The target is competence protein ComFB from Deferribacterales.

Target sequence: MSKINIYDIDKIKNINEKRVWELLINFYEEHPEFCTCRDCVLDVAAITLNTIPPHYQVSDDISTAIKKISDEEILKVILEAAIRVSKYPHHI

Starting nanobody, numbered sequentially along its chain: QLQLVESGGGLVQAGGSMRLSCAASGSSSPFQEGWHRQAPGKQRELVAAIMLGIEGYDDSVKGRFTISRDNTKNTVYLQMNSLKVEDTAVYYCARSEEPDIGQLYWGQGTQVTVSS

The two are predicted to dock like this:
């Protein structure tokens, strides 16, 4: 059995997942023209998380908590993902 | 009453450029502005939007189209470069305003035709 098997992979977090979700909530409140069905919203979230640079770190290590991408840049990615999803909505 | 008037459309050769304008008249508190297009037999699609200085574009126009706003003229523009035949459509500007940010107001549309 590998020595590293006792380590907890759940300590590695993508710090942008919760952050993207909170920005999405605000985005949809300000952009009611976009569809808010479950599949459309999750597609936008997935496209956004797959587009921004990944930022995984071990939690609680403040030396690695440096914010690399701005909220404004994430919102631009969200807007462009929402435009893309609007061309192929899961409902009409 | 808010009225939106598009101008600048017409016939252009592929590879050419064109600038659309959308002038708004009436007292208003704009929240967001965008350009949509509808080609024959297709759904209307959003191609560019601006919200609080954040610009976003559809992938099919990114790098070729630029949305901008002149606050002193209450006018939004769409600069279209490197035009392709598939850009042929009726282009509509749309705007939402405070406090009813969920209601979009639409212009009449302006035809853009790109010939090969």
């Amino acid at each position: 059995m590998s020595k590293i098997n006792i380590y907890d992979i759940d300590k590695i977090k993508n710090i942008n997942e919760k952050r993207v979700w909170e920005l999405l909530i605000n985005f949809y409140e300000e952009h009611p023209e976009f569809c808010t069905c479950r599949d459309c919203v999750l597609d936008v979230a997935a496209i956004t998380l797959n587009t921004i640079p990944p930022h995984y770190q071990v939690s609680d290590d403040i030396s690695t908590a440096i914010k690399k991408i701005s909220d404004e840049e994430i919102l631009k990615v969200i807007l462009e993902a929402a435009i893309r999803v609007s061309k192929y909505p899961h409902h009409i | 009453q808010l009225q939106l008037v598009e101008s600048g459309g017409g016939l252009v050769q592929a590879g050419g450029s064109m600038r659309l304008s959308c002038a708004a008249s009436g007292s208003s508190s704009p929240f967001q502005e965008g350009w949509h297009r509808q080609a024959p037999g297709k759904q209307r699609e959003l191609v560019a939007a601006i919200m609080l200085g954040i610009e976003g574009y559809d992938d099919s126009v990114k790098g070729r189209f630029t949305i901008s706003r002149d606050n002193t003229k209450n006018t939004v523009y769409l600069q279209m470069n490197s035009l392709k035949v598939e850009d042929t459509a009726v282009y509509y500007c749309a705007r939402s305003e405070e406090p009813d940010i969920g209601q979009l107001y639409w212009g009449q549309g302006t035809q853009v035709t790109v010939s090969s």

All structures and binding effects described here are computed, not measured.

The first variant changes the binder's glycine 56 to serine and tyrosine 57 to glycine, both in CDR2. Gly56 grazes target Lys76, Leu79, Glu80 and Ile83, while Tyr57 makes a backbone hydrogen bond to Glu80. Against the starting design, our initial baseline, predicted binding is weaker. The variant has no reliable placement on the target and is set aside. Serine may crowd the target helix, or the new glycine may loosen the binder's backbone.

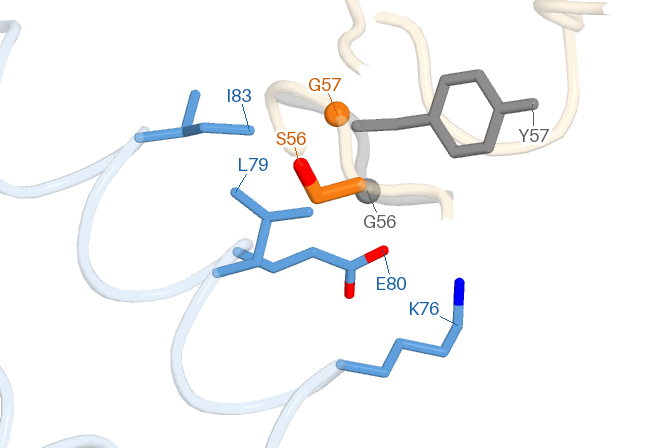
Glycine 56 to serine and tyrosine 57 to glycine, overlaid on the baseline pose, with old side chains gray, new ones orange, and target Lys76, Leu79, Glu80 and Ile83 blue. Here and below, any dashes link polar atoms that lie close in one sampled model; only those that persist from model to model count as bonds in the text.

Next come glutamine 32 to phenylalanine in CDR1 and aspartate 100 to asparagine in CDR3. Gln32 hydrogen-bonds to target His31 and Glu33, whereas Asp100 has no lasting contact. Our model suggests that the pair enhances recognition of the target, and it becomes the baseline. Phe32 lies against target Glu33 and Phe34, binder Leu104 picks up Glu33, and Asn100 stays free. An aromatic neighbour plausibly suits Phe34, though removing a negative charge near this acidic loop could also help.

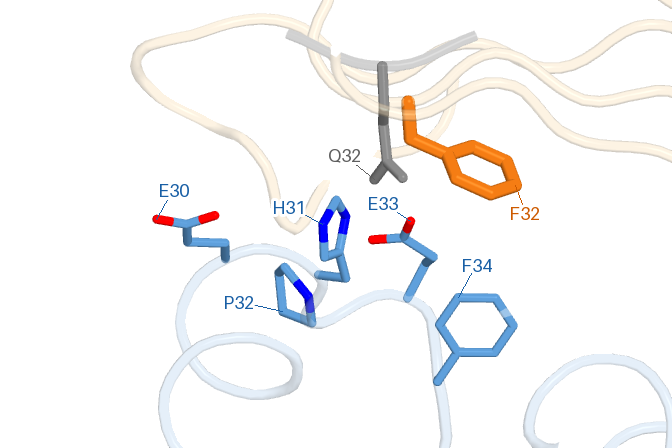
Glutamine 32 to phenylalanine, beside target His31, Glu33 and Phe34.

On that background, phenylalanine 31 to tyrosine in CDR1 is combined with glycine 56 to histidine. Phe31 rests on target Glu30 and His31, and Gly56 sits close to the helix around Leu79. These changes greatly decrease the binder's predicted affinity and are dropped. No convincing complex emerges. I suspect there is no room for a ring at position 56, although the tyrosine's effect cannot be separated out.

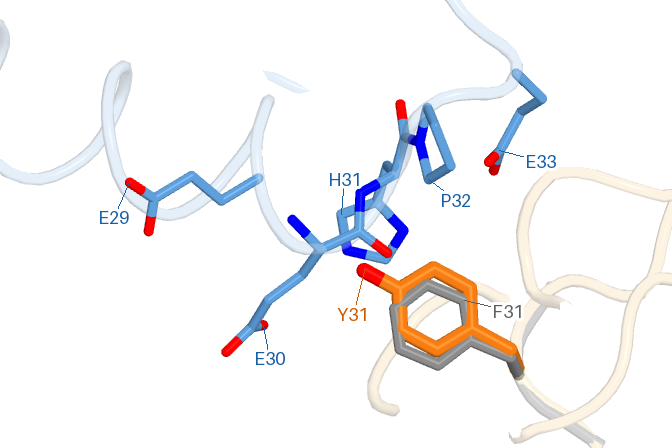
Phenylalanine 31 to tyrosine, overlaid on the baseline pose near target Glu30 and His31.

Another variant takes the binder's phenylalanine 32 to lysine and glycine 56 to glutamate. Phe32 contacts target Glu33 and Phe34, and Gly56 lightly meets Glu80 and its neighbours. Our calculations indicate that the pair strongly disfavors complex formation, so the baseline stands. The binding geometry is left unresolved. Glutamate would bring bulk and like charge toward Glu80, while lysine would give up the aromatic contact.

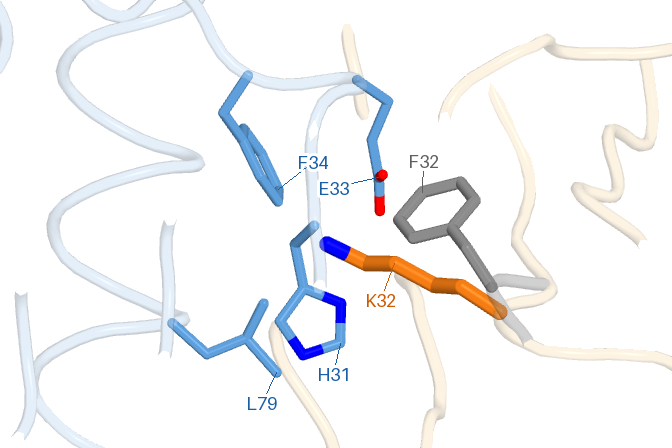
Phenylalanine 32 to lysine, overlaid on the baseline pose near target His31, Glu33 and Phe34.

Glycine 56 to leucine is then paired with glycine 102 to serine in CDR3. The former glycine skims the target helix, and the latter brushes target Pro32. Relative to the baseline, predicted binding is far weaker, and neither replacement is kept. The binder finds no settled orientation. Leucine could hold CDR2 away from the helix, and either glycine may allow a backbone shape that other residues resist.

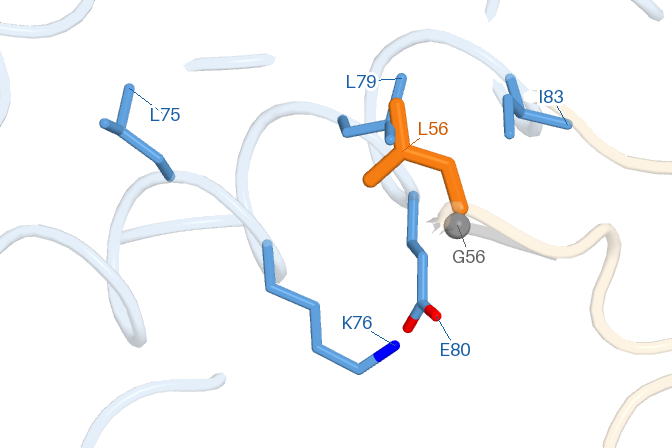
Glycine 56 to leucine, overlaid on the baseline pose near target Lys76, Leu79, Glu80 and Ile83.

Aspartate 58 to asparagine, in CDR2, is tried alone. Asp58 lies against target Ile83 and Lys87 and forms a salt bridge with the lysine. Our model suggests that this replacement severely hinders recognition, so aspartate stays. The variant cannot be placed with confidence. An amide cannot keep the salt bridge, but the contacts do not establish why the penalty is so large.

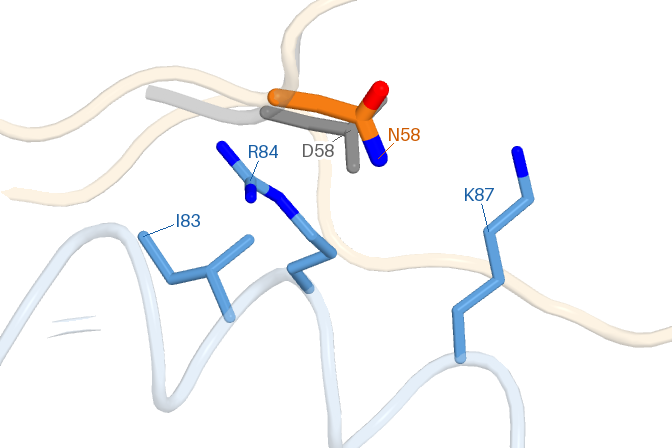
Aspartate 58 to asparagine, beside target Ile83, Arg84 and Lys87.

Aspartate 58 to serine alters the same binder residue, with its contacts to target Ile83 and Lys87. This change leaves predicted affinity about the same, and the baseline is retained. Ser58 only grazes Ile83, while binder Phe32 gains target His31 and binder Ile101 loses target Pro32. The salt bridge therefore looks dispensable, and lost charge alone cannot explain the asparagine result.

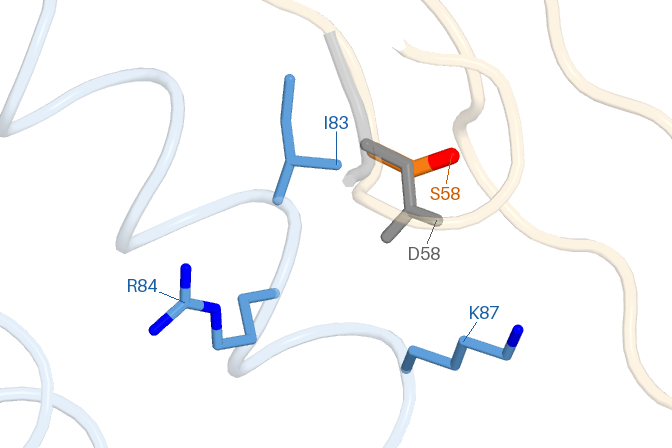
Aspartate 58 to serine, beside target Ile83, Arg84 and Lys87.

Elsewhere in CDR2, leucine 52 to lysine replaces a residue with no persistent target contact. Our calculations indicate that it favors complex formation, and it is carried forward. Lys52 has no steady partner in this variant either, although binder Phe32 gains contact with target His31. The likeliest reason is electrostatic, since a positive charge should complement nearby target Glu30 and its acidic neighbours.

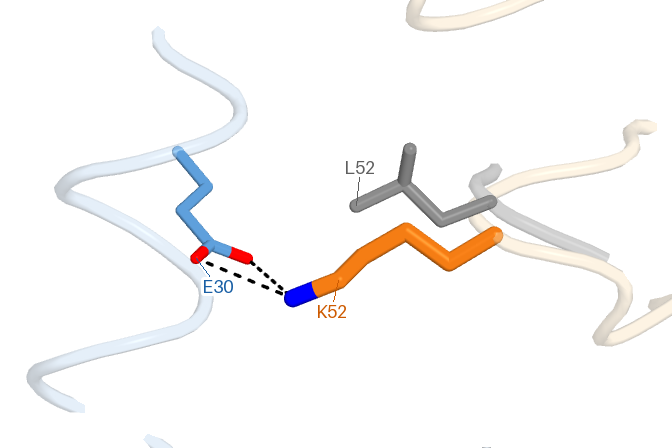
Leucine 52 to lysine, with target Glu30.

The next variant changes the binder's phenylalanine 31 to leucine and methionine 51 to phenylalanine. Phe31 touches target Glu30 and His31, while Met51, in CDR2, nestles among Phe27, His31, Leu75 and Leu79. Against the baseline, predicted binding is roughly equivalent, and the pair is not adopted. Leu31 keeps only Glu30, and Phe51 meets Phe27, Glu30 and His31 but leaves the leucines. Binder His36 gains a hydrogen bond to target Glu33, and binder Ser96 reaches Pro32. Gains and losses seem to cancel.

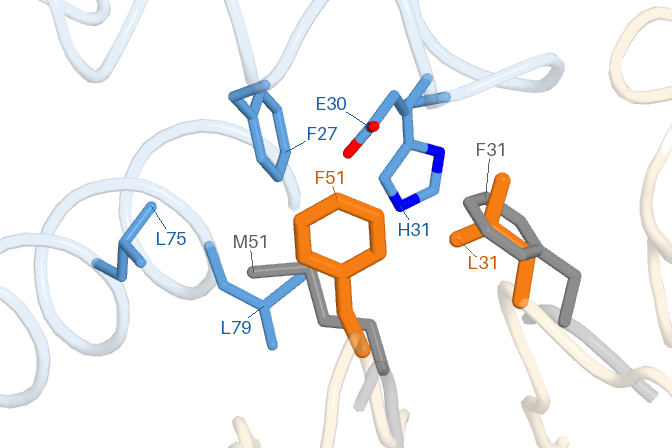
Methionine 51 to phenylalanine and phenylalanine 31 to leucine, among target Phe27, Glu30, His31, Leu75 and Leu79.

Isoleucine 54 to leucine and glycine 56 to asparagine come together in CDR2. Ile54 leans on target Glu72, Leu75 and Lys76, and Gly56 skims the same helix farther along. Our model suggests that the pair greatly hinders recognition, and it is discarded. There is no dependable bound structure to inspect. Crowding at position 56 is again plausible, but the leucine may contribute.

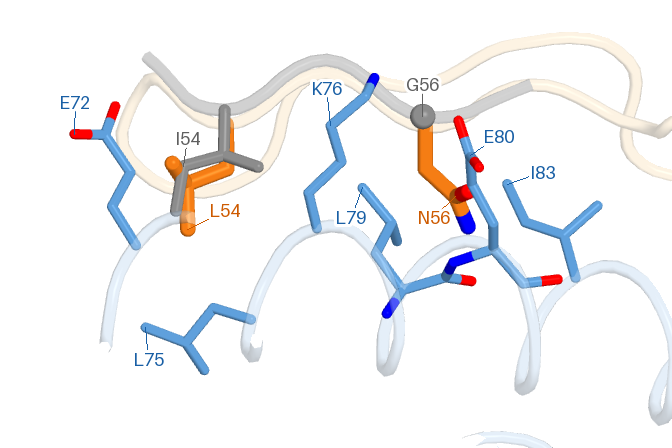
Isoleucine 54 to leucine and glycine 56 to asparagine, overlaid on the baseline pose near target Glu72, Leu75, Lys76 and Leu79.

Isoleucine 54 to leucine is then made alone, at the binder's contact with target Glu72, Leu75 and Lys76. The change decreases predicted affinity, so isoleucine remains. Leu54 holds Glu72 and Leu75 but loses Lys76, suggesting that isoleucine's branching fits this surface better. The penalty is smaller than in the preceding pair, which implicates Asn56 in the additional loss.

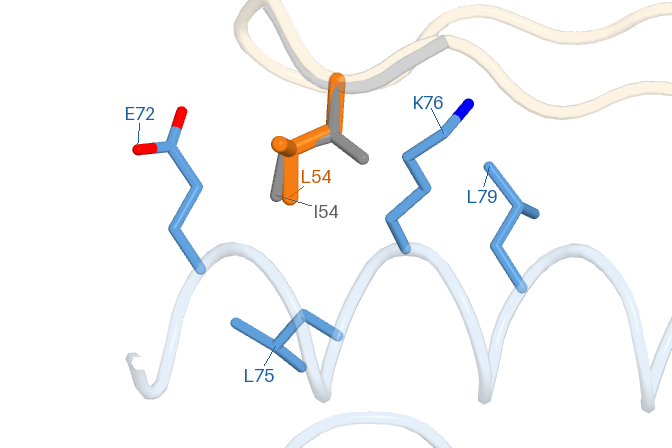
Isoleucine 54 to leucine, beside target Glu72, Leu75, Lys76 and Leu79.

Still in CDR2, alanine 49 to leucine accompanies aspartate 58 to glutamate. Ala49 sits against target Leu79, and Asp58 against Ile83 and Lys87. Our calculations indicate that the combination strongly disfavors complex formation, leaving the baseline unchanged. No clear binding arrangement is found. Leucine may overfill the space beside Leu79, or the longer glutamate may fit poorly despite keeping the charge.

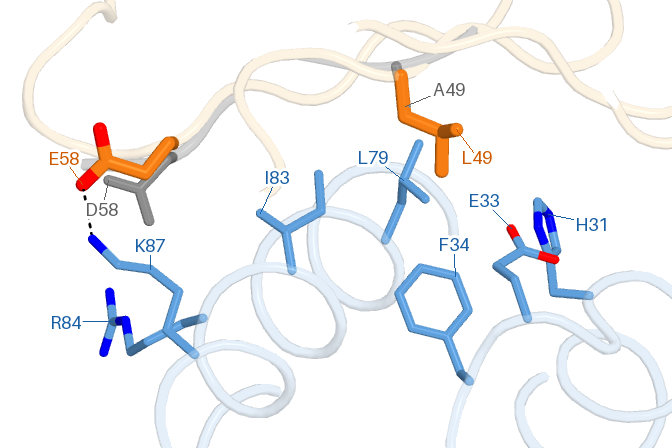
Aspartate 58 to glutamate and alanine 49 to leucine, overlaid on the baseline pose near target Phe34, Leu79, Ile83 and Lys87.

In CDR3, serine 96 to lysine is combined with isoleucine 101 to lysine. Ser96 has no regular partner, while Ile101 touches target Glu30. Compared with the baseline, predicted binding is stronger, and both lysines are carried forward. Lys96 lies along target Glu33, forms a salt bridge with it and hydrogen-bonds to the backbone of Glu30. Lys101 makes no lasting contact, but binder Pro99 now rests on Glu30, and binder Asn100 makes a backbone-to-backbone hydrogen bond with that residue. Binder Phe32 lets go of Glu33. Positive charge appears to suit this acidic patch, though either replacement could be behind the gain.

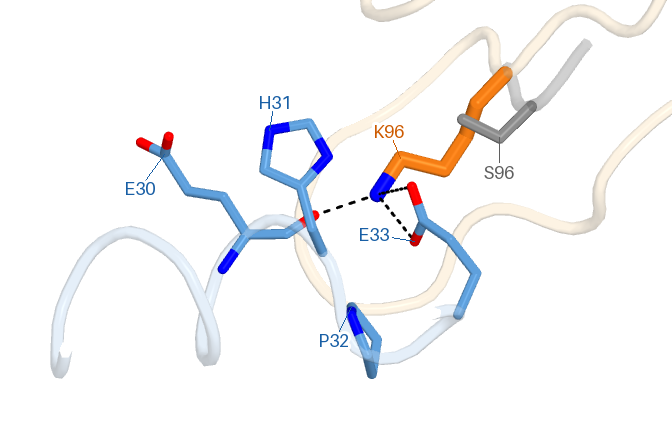
Serine 96 to lysine, beside target Glu30, His31, Pro32 and Glu33.

The binder's phenylalanine 31 to tyrosine returns, now with aspartate 58 to tryptophan. Phe31 contacts target Glu30 and His31, and Asp58 contacts Ile83 and Lys87. Our model suggests that this pair hinders recognition, and it is not kept. Tyr31 retains only Glu30, while Trp58 lies against target Arg84 and Lys87 without a salt bridge. Binder Glu45 loses its packing against Lys87, as does binder Ala49 against Leu79. The bulky indole may lift this side of the binder, though the tyrosine could share the blame.

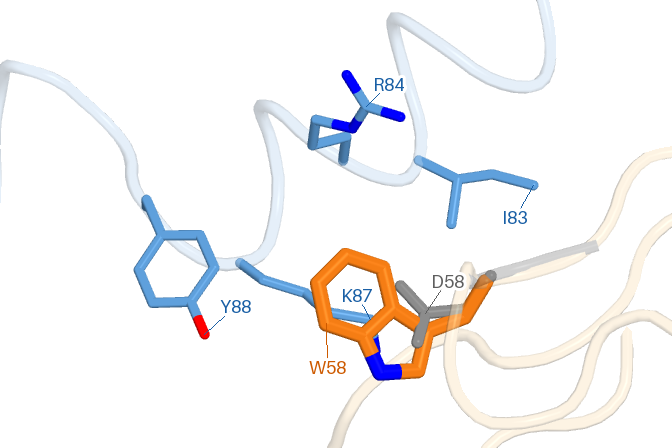
Aspartate 58 to tryptophan, beside target Ile83, Arg84, Lys87 and Tyr88.

Phenylalanine 32 to asparagine is tried with glycine 56 to tryptophan. In this baseline, binder Phe32 touches target His31 and Phe34, and Gly56 still grazes the helix. The changes sharply decrease predicted affinity and are rejected. The variant has no well-defined position on the target. Tryptophan probably cannot fit where glycine sat, and asparagine would surrender the aromatic packing.

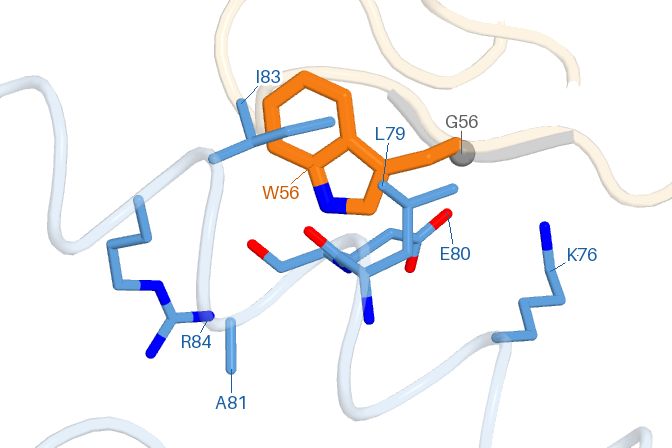
Glycine 56 to tryptophan, overlaid on the baseline pose near target Lys76, Leu79, Glu80 and Ile83.

Phenylalanine 32 to tryptophan is paired with aspartate 58 to serine. Binder Phe32 meets target His31 and Phe34, while Asp58 touches Ile83 and bridges to Lys87. Our calculations indicate that the pair heavily disfavors complex formation, so the baseline holds. Trp32 keeps His31 but loses Phe34, and Ser58 only brushes Ile83 and Lys87. In CDR3, Lys96 no longer lies along target Glu33, and Asn100 loses its backbone bond to Glu30. Serine was tolerated on an earlier baseline, so I suspect the larger ring disturbs CDR3, but tryptophan is not tested alone.

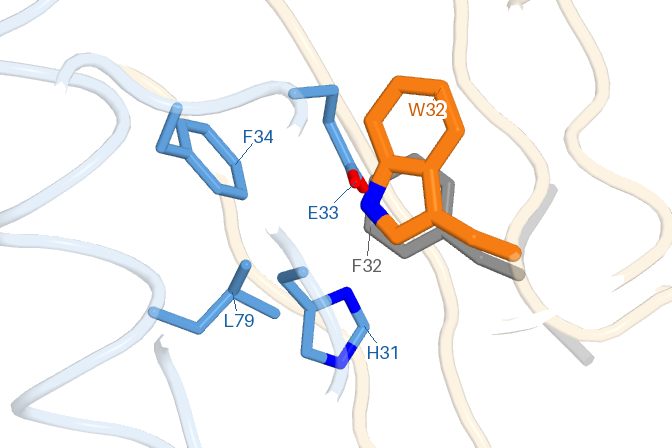
Phenylalanine 32 to tryptophan, beside target His31, Glu33, Phe34 and Leu79.

The best design overall carries glutamine 32 to phenylalanine, leucine 52 to lysine, serine 96 to lysine, aspartate 100 to asparagine and isoleucine 101 to lysine. It is predicted to bind far better than the start, with moderate confidence in the modelled interface.

Final sequence: QLQLVESGGGLVQAGGSMRLSCAASGSSSPFFEGWHRQAPGKQRELVAAIMKGIEGYDDSVKGRFTISRDNTKNTVYLQMNSLKVEDTAVYYCARKEEPNKGQLYWGQGTQVTVSS

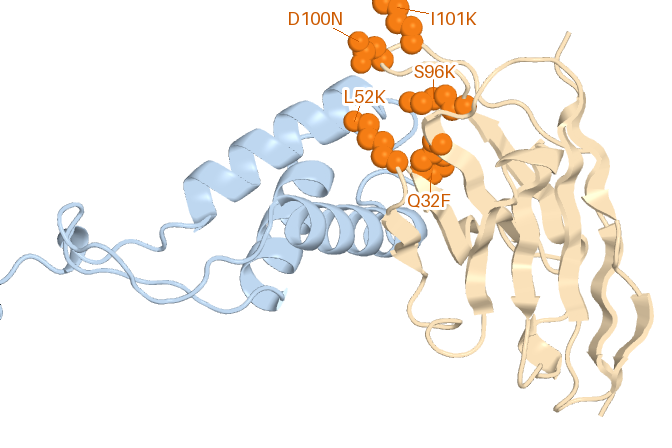
The whole final complex, with the target pale blue, the binder pale orange and the side chains that differ from the start as orange spheres.

Around target Glu30 to Phe34, the predictions favor a binder that combines positive charge with aromatic packing. In the final model, binder Lys52 forms a salt bridge with Glu30 and Lys96 with Glu33, while Pro99 and the backbone of Asn100 also engage Glu30. Phenylalanine is preferred at binder position 32, against target His31 and Phe34. Binder Phe31 and Met51 provide further packing, with leucine and phenylalanine tolerated there as a pair.

Along the target helix from Glu72 to Lys87, the predictions favor a close fit, with isoleucine at binder position 54, glycine at 56 and probably a small residue at 49. Around these, binder Leu46 covers target Phe34 and Ile83, Glu55 and Tyr57 supply backbone hydrogen bonds, and Glu45, Asp59 and Lys62 pair with target Lys87, Arg84 and Glu80, respectively. Binder position 58 accepts aspartate or, in at least one background, serine, but not asparagine. Above all, the predictions argue against adding bulk on this face: every variant with a side chain at position 56 fares worse, although each also carries a second replacement.